# A nanobody against a halobacterial histidine kinase

A tryptophan on a helix sits amid this binding site, with a glutamine one turn away and a phenylalanine in the following loop. The target is a histidine kinase from Halobacteria, possibly just one domain of it, and the binder is a nanobody.

Target sequence: MDGTLPNKEVLRRVARKLGEISLVSLANSFPSNKPATVEVVFDETAYPEQISRVYVDIELQLNGNFYIHYVEEWGSERKECRWDRHENPHNARDHYHPFPAATTDDAEDRRYPGDFFDVLGEVIADIQARWGDTFEIAD

Starting nanobody: QVQLVESGGGLVQAGDSLRLSCAASGRTFAVFLMGWFRQAPGKERERVASISLITGTTDYADSVKGRFTISRDNAKRTLYLQMNTLKPEDTAVYYCAAKMPLGPYYWGQGTQVTVSS

The predicted pose of the binder on its target:
């Protein structure tokens, strides 16, 4: 069995679960123009006008490797981060490419849960922290 | 673009229960986080409870843990706060709040809760 093949069963479950989120306008498993992934696109009215698109691409392989890519498109500029699990020459198998440039040089070692839905929970928490997960009382 | 209207407040005795409601209208589908805050006379507004509309994860102030429960009815676009075992210290104006990703947040006008001993 080729361990780099997509985990299609789990990816279909991921697409169904993320598609239940009301601010998600699209959650496709296996888009025709991409490898076997889940693409989550957030509703354009959910964020300021300066941002034209916000999305997440999710890849999961049978060997447990994953690549999760969060992108904000600010006009001609992109701001992005990645949560990765794969062997590489510079970091632990579990690593994170930090916001806003997601460069290899800035990658940080991480320790992600074994269960992929627990990984998604941590990713969503990081995204919510980026979105501002507190209310300011003044004003 | 989001309007929040609280209801369900009133005068009750210590030990009683109340359920607050927050009716949300407008572009509520874009909201990712909602919460309840309260402000007693002469005090700062404080967070009581919050809920992520993405994960369902809840968070509570220590002073209300085990007594209050935040919940949401997605079909009715209504946020609830079930307040059990009320104490005089819970007396305050309670506010509903909602937040969009990277964007603005909104407050309701508040509903008075008065707990007599």
């Amino acid at each position: 069995m080729d361990g780099t093949l997509p985990n299609k069963e789990v990816l279909r479950r991921v697409a169904r679960k993320l598609g239940e989120i009301s601010l998600v306008s699209l959650a496709n498993s296996f888009p025709s123009n991409k490898p076997a992934t889940v693409e989550v696109v957030f509703d354009e009215t959910a964020y300021p006008e300066q941002i034209s698109r916000v999305y997440v691409d999710i890849e999961l392989q049978l060997n447990g490797n994953f690549y999760i890519h969060y992108v904000e498109e600010w006009g001609s500029e992109r701001k992005e981060c990645r949560w990765d699990r794969h062997e590489n020459p510079h970091n632990a198998r579990d690593h994170y490419h930090p916001f806003p440039a997601a460069t290899t040089d800035d990658a940080e070692d991480r320790r992600y849960p074994g269960d992929f839905f627990d990984v998604l929970g941590e990713v969503i928490a990081d995204i919510q922290a980026r979105w501002g997960d507190t209310f300011e009382i003044a004003d | 673009q989001v309007q929040l209207v609280e209801s369900g407040g009133g005068l009750v005795q210590a030990g009683d229960s109340l359920r607050l409601s927050c009716a949300a209208s407008g572009r509520t589908f874009a909201v990712f986080l909602m919460g309840w805050f309260r402000q007693a006379p002469g005090k700062e507004r404080e967070r009581v409870a919050s809920i992520s509309l993405i994960t369902g994860t809840t968070d509570y102030a220590d002073s209300v843990k085990g007594r209050f429960t935040i919940s949401r009815d997605n079909a009715k676009r209504t946020l609830y706060l079930q307040m059990n075992t009320l104490k005089p210290e819970d007396t305050a104006v309670y506010y509903c709040a909602a937040k969009m990703p990277l964007g603005p947040y909104y407050w309701g006008q508040g509903t008075q809760v008065t707990v007599s001993s």

All structures and outcomes here are computed, and none has been tested by experiment. Residues are numbered sequentially along each chain, without an antibody numbering scheme. Every change is made in the binder, and each variant is compared with the baseline, the best design so far.

## 1. Positions 30 and 99

What follows from A30G in CDR1 with K99A in CDR3?

Predicted binding is far weaker. In the baseline, Ala30 touches the target's Ala46, and Lys99 lies against its Gly132 and Phe135. The variant has no reliable pose. Both changes remove packing surface, so either could be responsible.

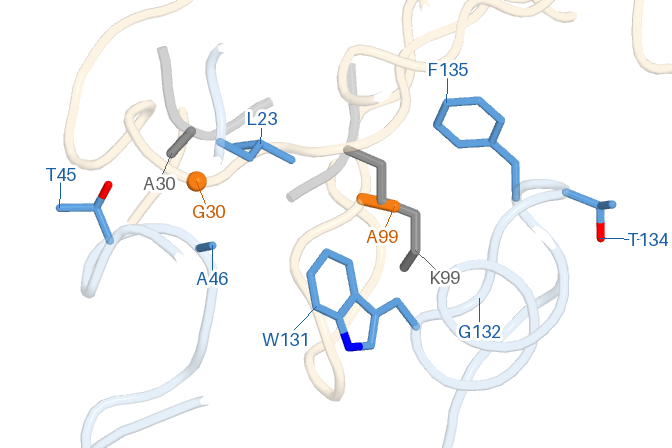
A30G and K99A near target Ala46, Gly132 and Phe135, with old side chains gray, new ones orange and target residues blue. Only one of the repeated predictions is pictured each time, with dashes for its possible hydrogen bonds; the discussion ignores those that don't recur across predictions.

## 2. Position 102

How does L102I in CDR3 compare?

It is predicted to diminish binding. Leu102 nestles among the target's Pro48, Ile51, Arg130 and Trp131, and makes a backbone-to-backbone hydrogen bond with Trp131. Isoleucine leaves the pose uncertain. It is equally large and hydrophobic but branches nearer the backbone, suggesting that shape matters here.

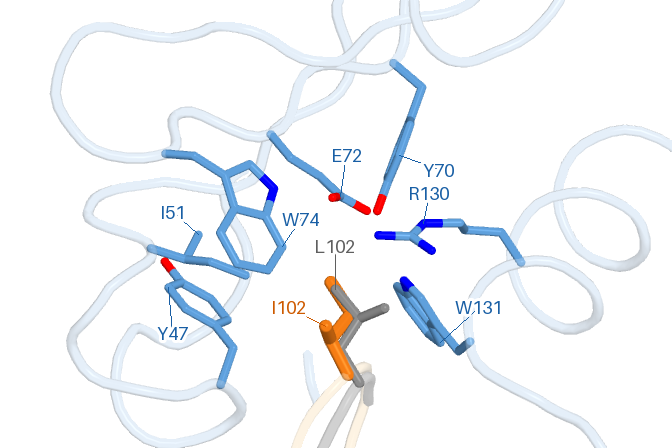
L102I beside target Ile51, Arg130 and Trp131.

## 3. Positions 29 and 105

What happens with F29S in CDR1 and Y105A in CDR3?

Predicted binding is far stronger, and both changes enter the baseline. Ser29 keeps the backbone hydrogen bond to target Ser22 but gives up phenylalanine's backbone bond with Leu23 and contact with Asp43. Ala105 still touches target Phe135 but loses tyrosine's packing and hydrogen bond at Glu136. The binder's Leu102 also leaves Pro48. These losses do not explain the gain, and neither change can be credited alone.

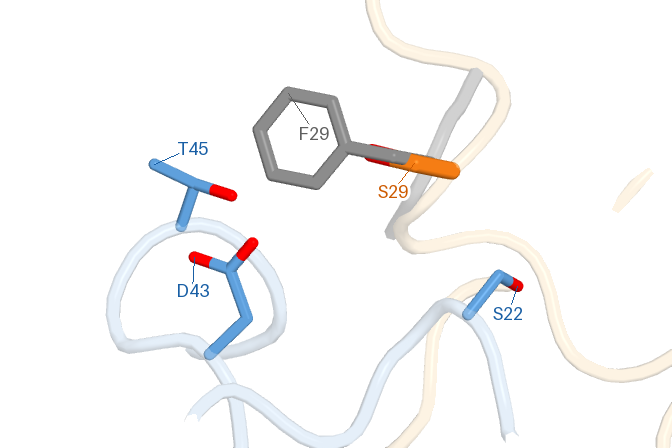
F29S beside target Ser22, Asp43 and Thr45.

## 4. Positions 35 and 99

What comes of G35E in CDR1 with K99L?

The pair is predicted to diminish binding sharply, and no dependable pose emerges. Gly35 grazes target Phe135, so glutamate may crowd that ring with a charge. Leucine also cannot make the hydrogen bond that Lys99 now donates to the target's Trp131 backbone.

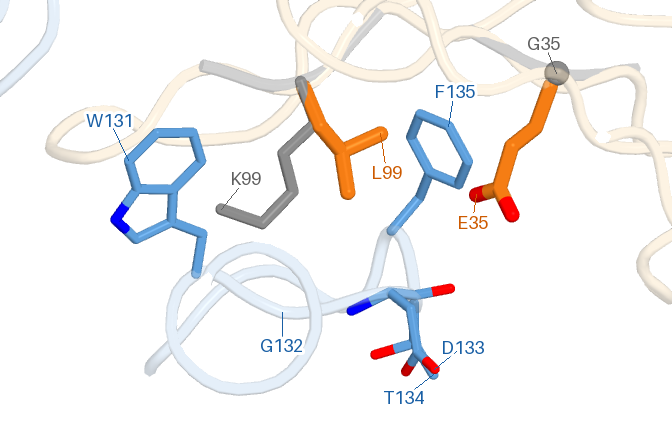
G35E and K99L, overlaid on the earlier pose, near target Trp131, Gly132 and Phe135.

## 5. Position 99

What does K99R do by itself?

Predicted binding is essentially unchanged, and the baseline keeps lysine. Arginine preserves the contacts with target Gly132 and Phe135, while the hydrogen bond moves from the backbone of Trp131 to that of Thr134. Either long, positively charged side chain seems to serve.

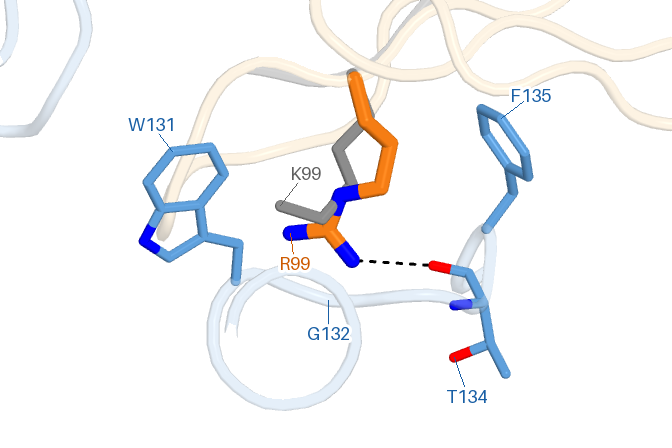
K99R among target Trp131, Gly132, Thr134 and Phe135.

## 6. Positions 30 and 97

How does A30Y fare alongside A97F in CDR3?

Predicted binding is much weaker, with no trustworthy pose. The two alanines already touch the target, Ala30 at Ala46 and Ala97 at Phe135. An aromatic ring may be too bulky at one or both places.

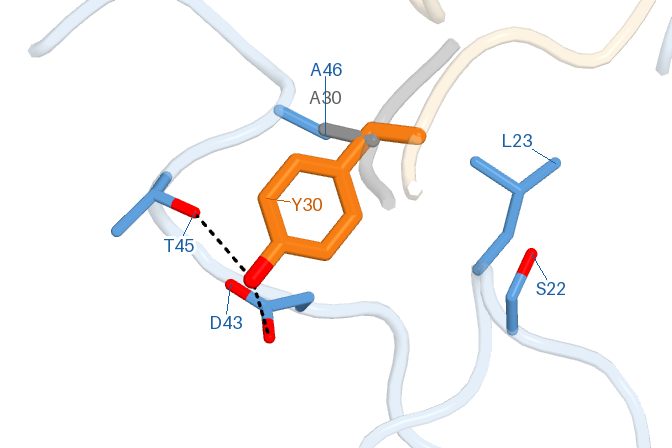
A30Y near target Leu23, Asp43, Thr45 and Ala46.

## 7. Positions 32 and 101

What is the effect of F32Y in CDR1 with P101V in CDR3?

Together they are predicted to diminish binding greatly. Phe32 rests on target Gln128 and Trp131, and Pro101 on Ala46 and Trp131. The variant's placement is uncertain. Tyrosine's hydroxyl may lack room, or valine may loosen a loop that proline holds in shape.

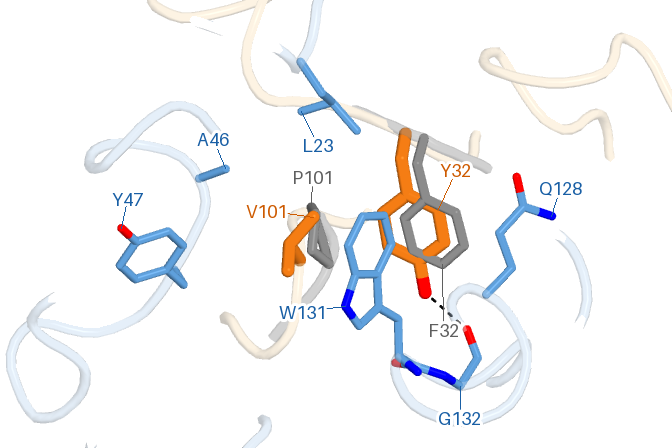
F32Y and P101V around target Ala46, Gln128 and Trp131.

## 8. Positions 33 and 101

What about L33A in CDR1 with P101F?

Predicted binding is far weaker, and the model settles on no clear pose. Alanine shortens a side chain that reaches target Phe135, while phenylalanine puts a large ring where compact Pro101 meets Ala46 and Trp131. Either lost packing or crowding could account for this.

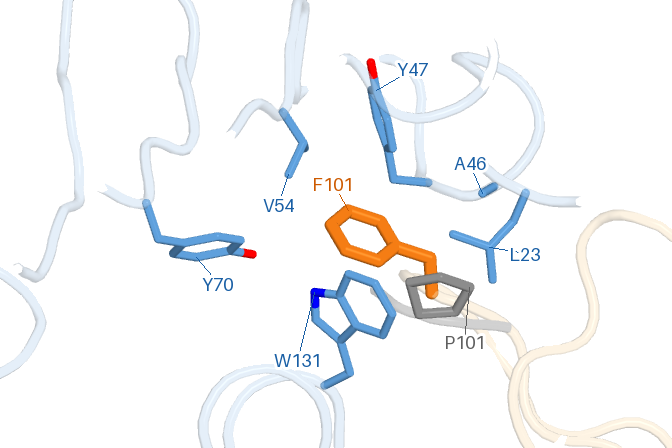
P101F, overlaid on the earlier pose, near target Leu23, Ala46 and Trp131.

## 9. Positions 30 and 100

Where does A30L lead when paired with M100K in CDR3?

The pair is predicted to boost binding and joins the baseline. Alanine reaches only target Ala46, whereas Leu30 also covers Leu23, Asp43 and Thr45. Lys100, like methionine, only brushes Thr45, Ala46 and Trp131. The binder's Pro101 gains contact with Leu23, and its Lys99 loses the bond to Trp131. Leucine's broader packing is a plausible cause, though it is not tested alone.

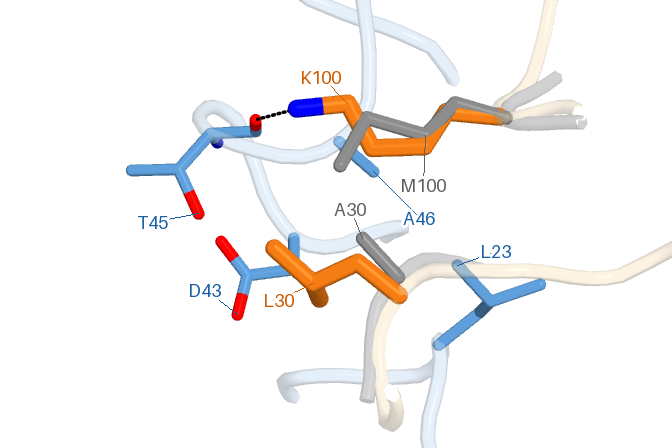
A30L and M100K near target Leu23, Asp43, Thr45 and Ala46.

## 10. Position 52

What does S52Y in CDR2 bring?

Predicted binding is stronger, so Tyr52 is carried forward. Serine's hydrogen bond to target Gln128 gives way to a ring lying against that residue. The binder's Ile54 and Thr55 gain contact with Ile124, and Ile54 adds a backbone hydrogen bond to Gln128. The ring appears to help seat CDR2 along the helix.

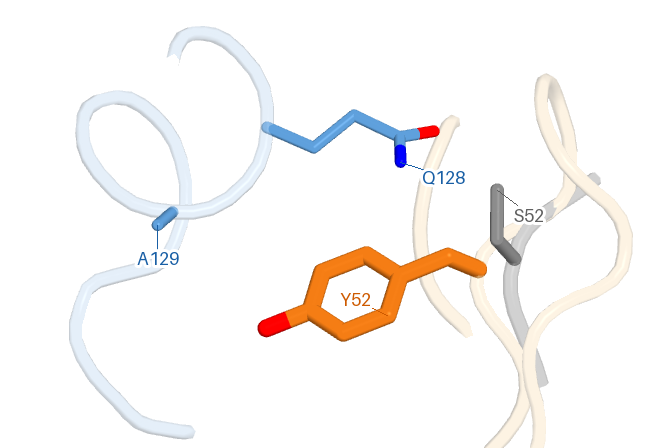
S52Y beside target Gln128 and Ala129.

## 11. Position 32

How does the design respond to F32P?

Predicted binding becomes much weaker, and the pose is no longer credible. The baseline's Phe32 spans target Gln128, Trp131 and Gly132. Proline probably cannot cover that stretch of helix, and it may also distort CDR1.

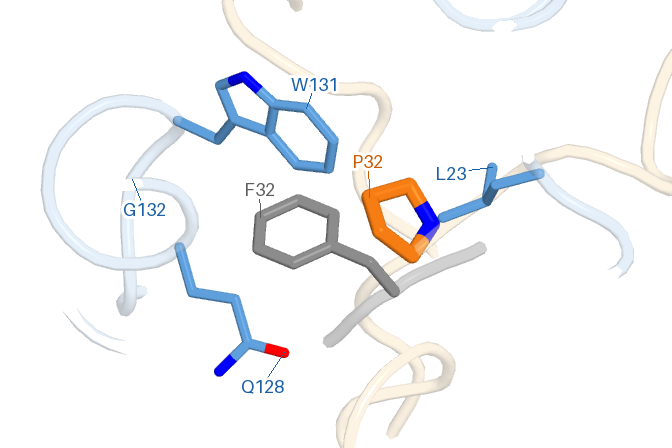
F32P near target Leu23, Gln128, Trp131 and Gly132.

## 12. Positions 32 and 53

What results from F32E with L53V in CDR2?

This is predicted to diminish binding severely. Glu32 abandons target Gln128 and Trp131 and only skims Gly132, while Val53 loses leucine's faint touch on Gln128. The binder's Ile54 lets go of Gln128, and its Thr55 of Ile124. A new hydrogen bond from binder Lys100 to the Thr45 backbone does not compensate. A carboxylate is probably a poor substitute for the ring.

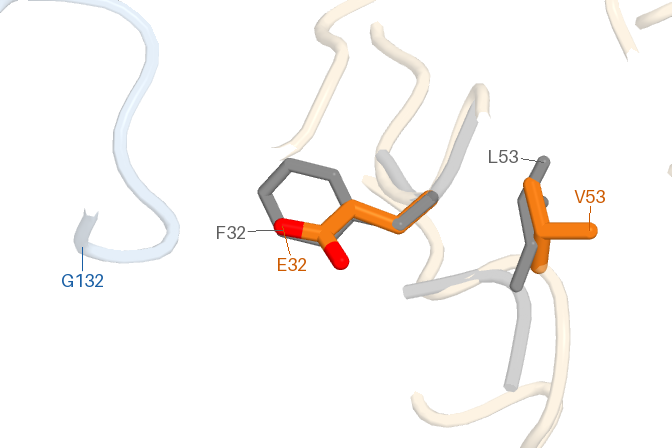
F32E and L53V near target Gly132, with the old binder overlaid on the new pose.

## 13. Position 102

What happens with L102R?

Predicted binding is far weaker, with no convincing pose. Leu102 now sits among target Ile51, Glu72, Arg130 and Trp131. Arginine could in principle pair with Glu72, but its length and charge seem ill suited to a partly hydrophobic pocket that already has an arginine.

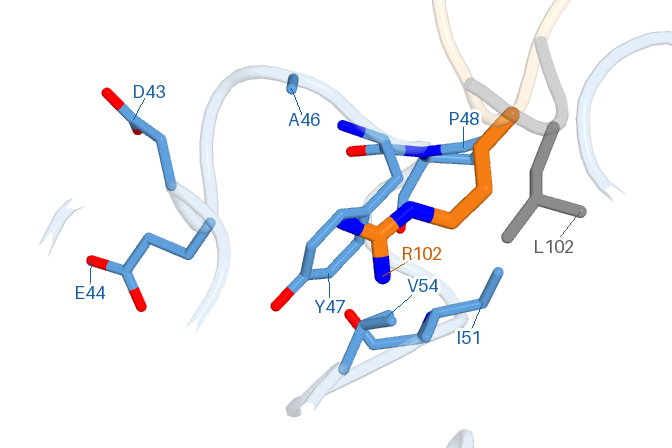
L102R, overlaid on the earlier pose, near target Tyr47, Pro48 and Ile51.

## 14. Position 32

How does F32L compare with the baseline?

It is predicted to diminish binding substantially. Leucine keeps contact with target Trp131 but misses Gln128 and Gly132. The binder's Ile54 and Thr55 lose Ile124, and Ile54 loses its bond to Gln128, although Lys100 bonds to the Thr45 backbone. Hydrophobicity alone seems insufficient: the broad ring may also help position CDR2.

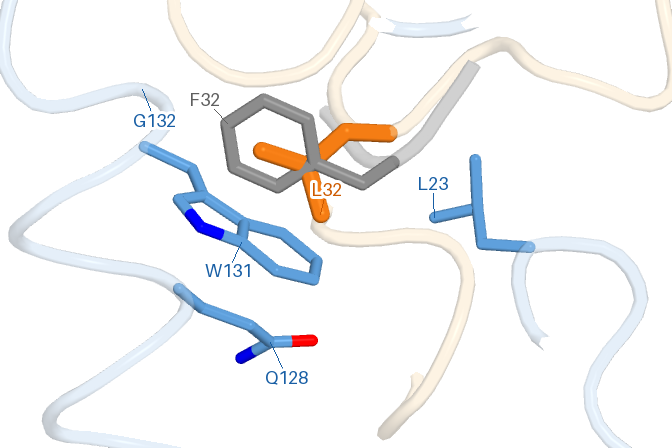
F32L near target Gln128, Trp131 and Gly132.

## 15. Positions 32 and 52

What do F32V and Y52F do together?

Predicted binding is much weaker. Val32 retains only target Trp131, while Phe52 keeps Gln128 and adds Gly132. The binder's Lys99 gains Thr134, but its Ile54 loses Ile21, Ile124 and the bond to Gln128. The resemblance to F32L points toward position 32, though Y52F may contribute.

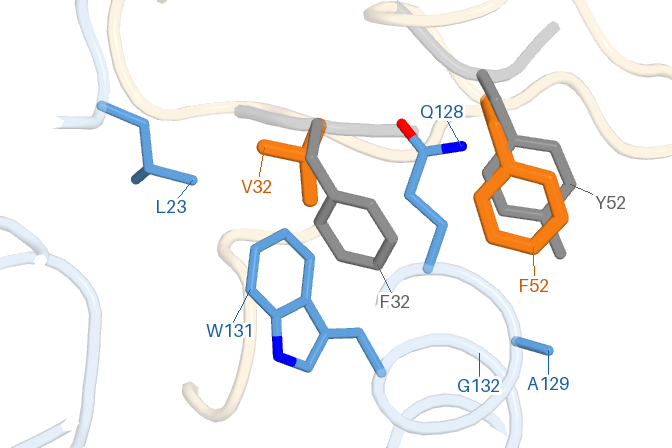
F32V and Y52F around target Gln128, Trp131 and Gly132.

## 16. Positions 55 and 102

What is the outcome of T55D in CDR2 with L102F?

The pair is predicted to diminish binding. Asp55 still hydrogen-bonds to target Gln128 but loses threonine's packing on Ile124. Phe102 keeps leucine's contacts and adds Tyr47 and Pro48. The binder's Leu33 gains Asp133, and its Ile54 gains Trp131 but loses the bond to Gln128. The CDR2 losses may outweigh the added contacts, or the larger ring may fit poorly.

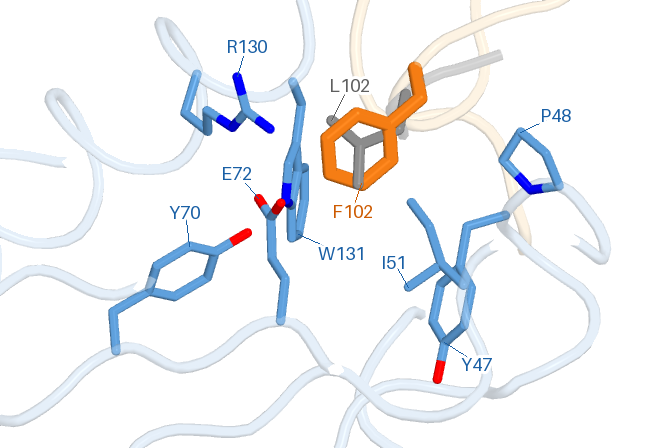
L102F among target Tyr47, Pro48, Ile51, Glu72, Arg130 and Trp131.

## What this target wants

The best design is variant 10, carrying F29S, A30L, M100K, S52Y and Y105A. Its interface is modelled with confidence, and its predicted binding is far stronger than that of the starting nanobody.

Final nanobody: QVQLVESGGGLVQAGDSLRLSCAASGRTSLVFLMGWFRQAPGKERERVASIYLITGTTDYADSVKGRFTISRDNAKRTLYLQMNTLKPEDTAVYYCAAKKPLGPAYWGQGTQVTVSS

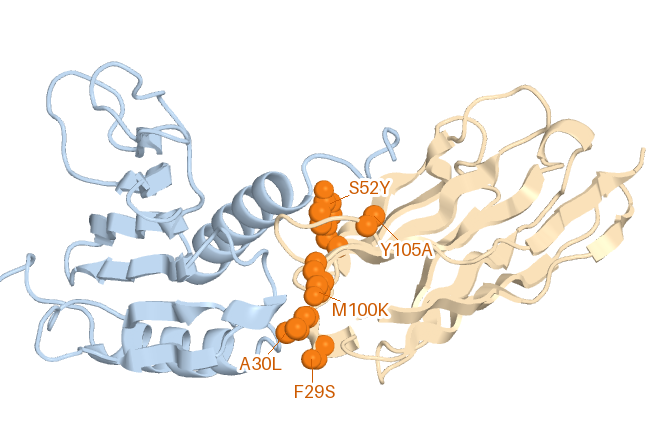
The final complex, with the target pale blue, the binder pale orange and side chains that differ from the start shown as orange spheres.

The predictions favor enclosing target Trp131 with the binder's Phe32, Pro101 and Leu102. Position 32 appears to need phenylalanine's ring and position 102 leucine's shape, while the evidence for proline at 101 comes only from paired changes.

Along the helix, they favor tyrosine at binder position 52 against Gln128, with Ile54 and Thr55 covering Ile124. Leucine at 30 suits the patch formed by target Leu23, Asp43, Thr45 and Ala46. Target Phe135 is met by the binder's Leu33, Phe37, Ala97, Ala105 and a long basic residue at 99, either lysine or arginine. Small residues at 29 and 105 are favored as a pair.

The predictions argue against smaller or charged side chains at 32, and against isoleucine or arginine at 102. With less certainty, they also discourage aromatic rings at 30, 97 and 101, and acidic residues at 35 and 55.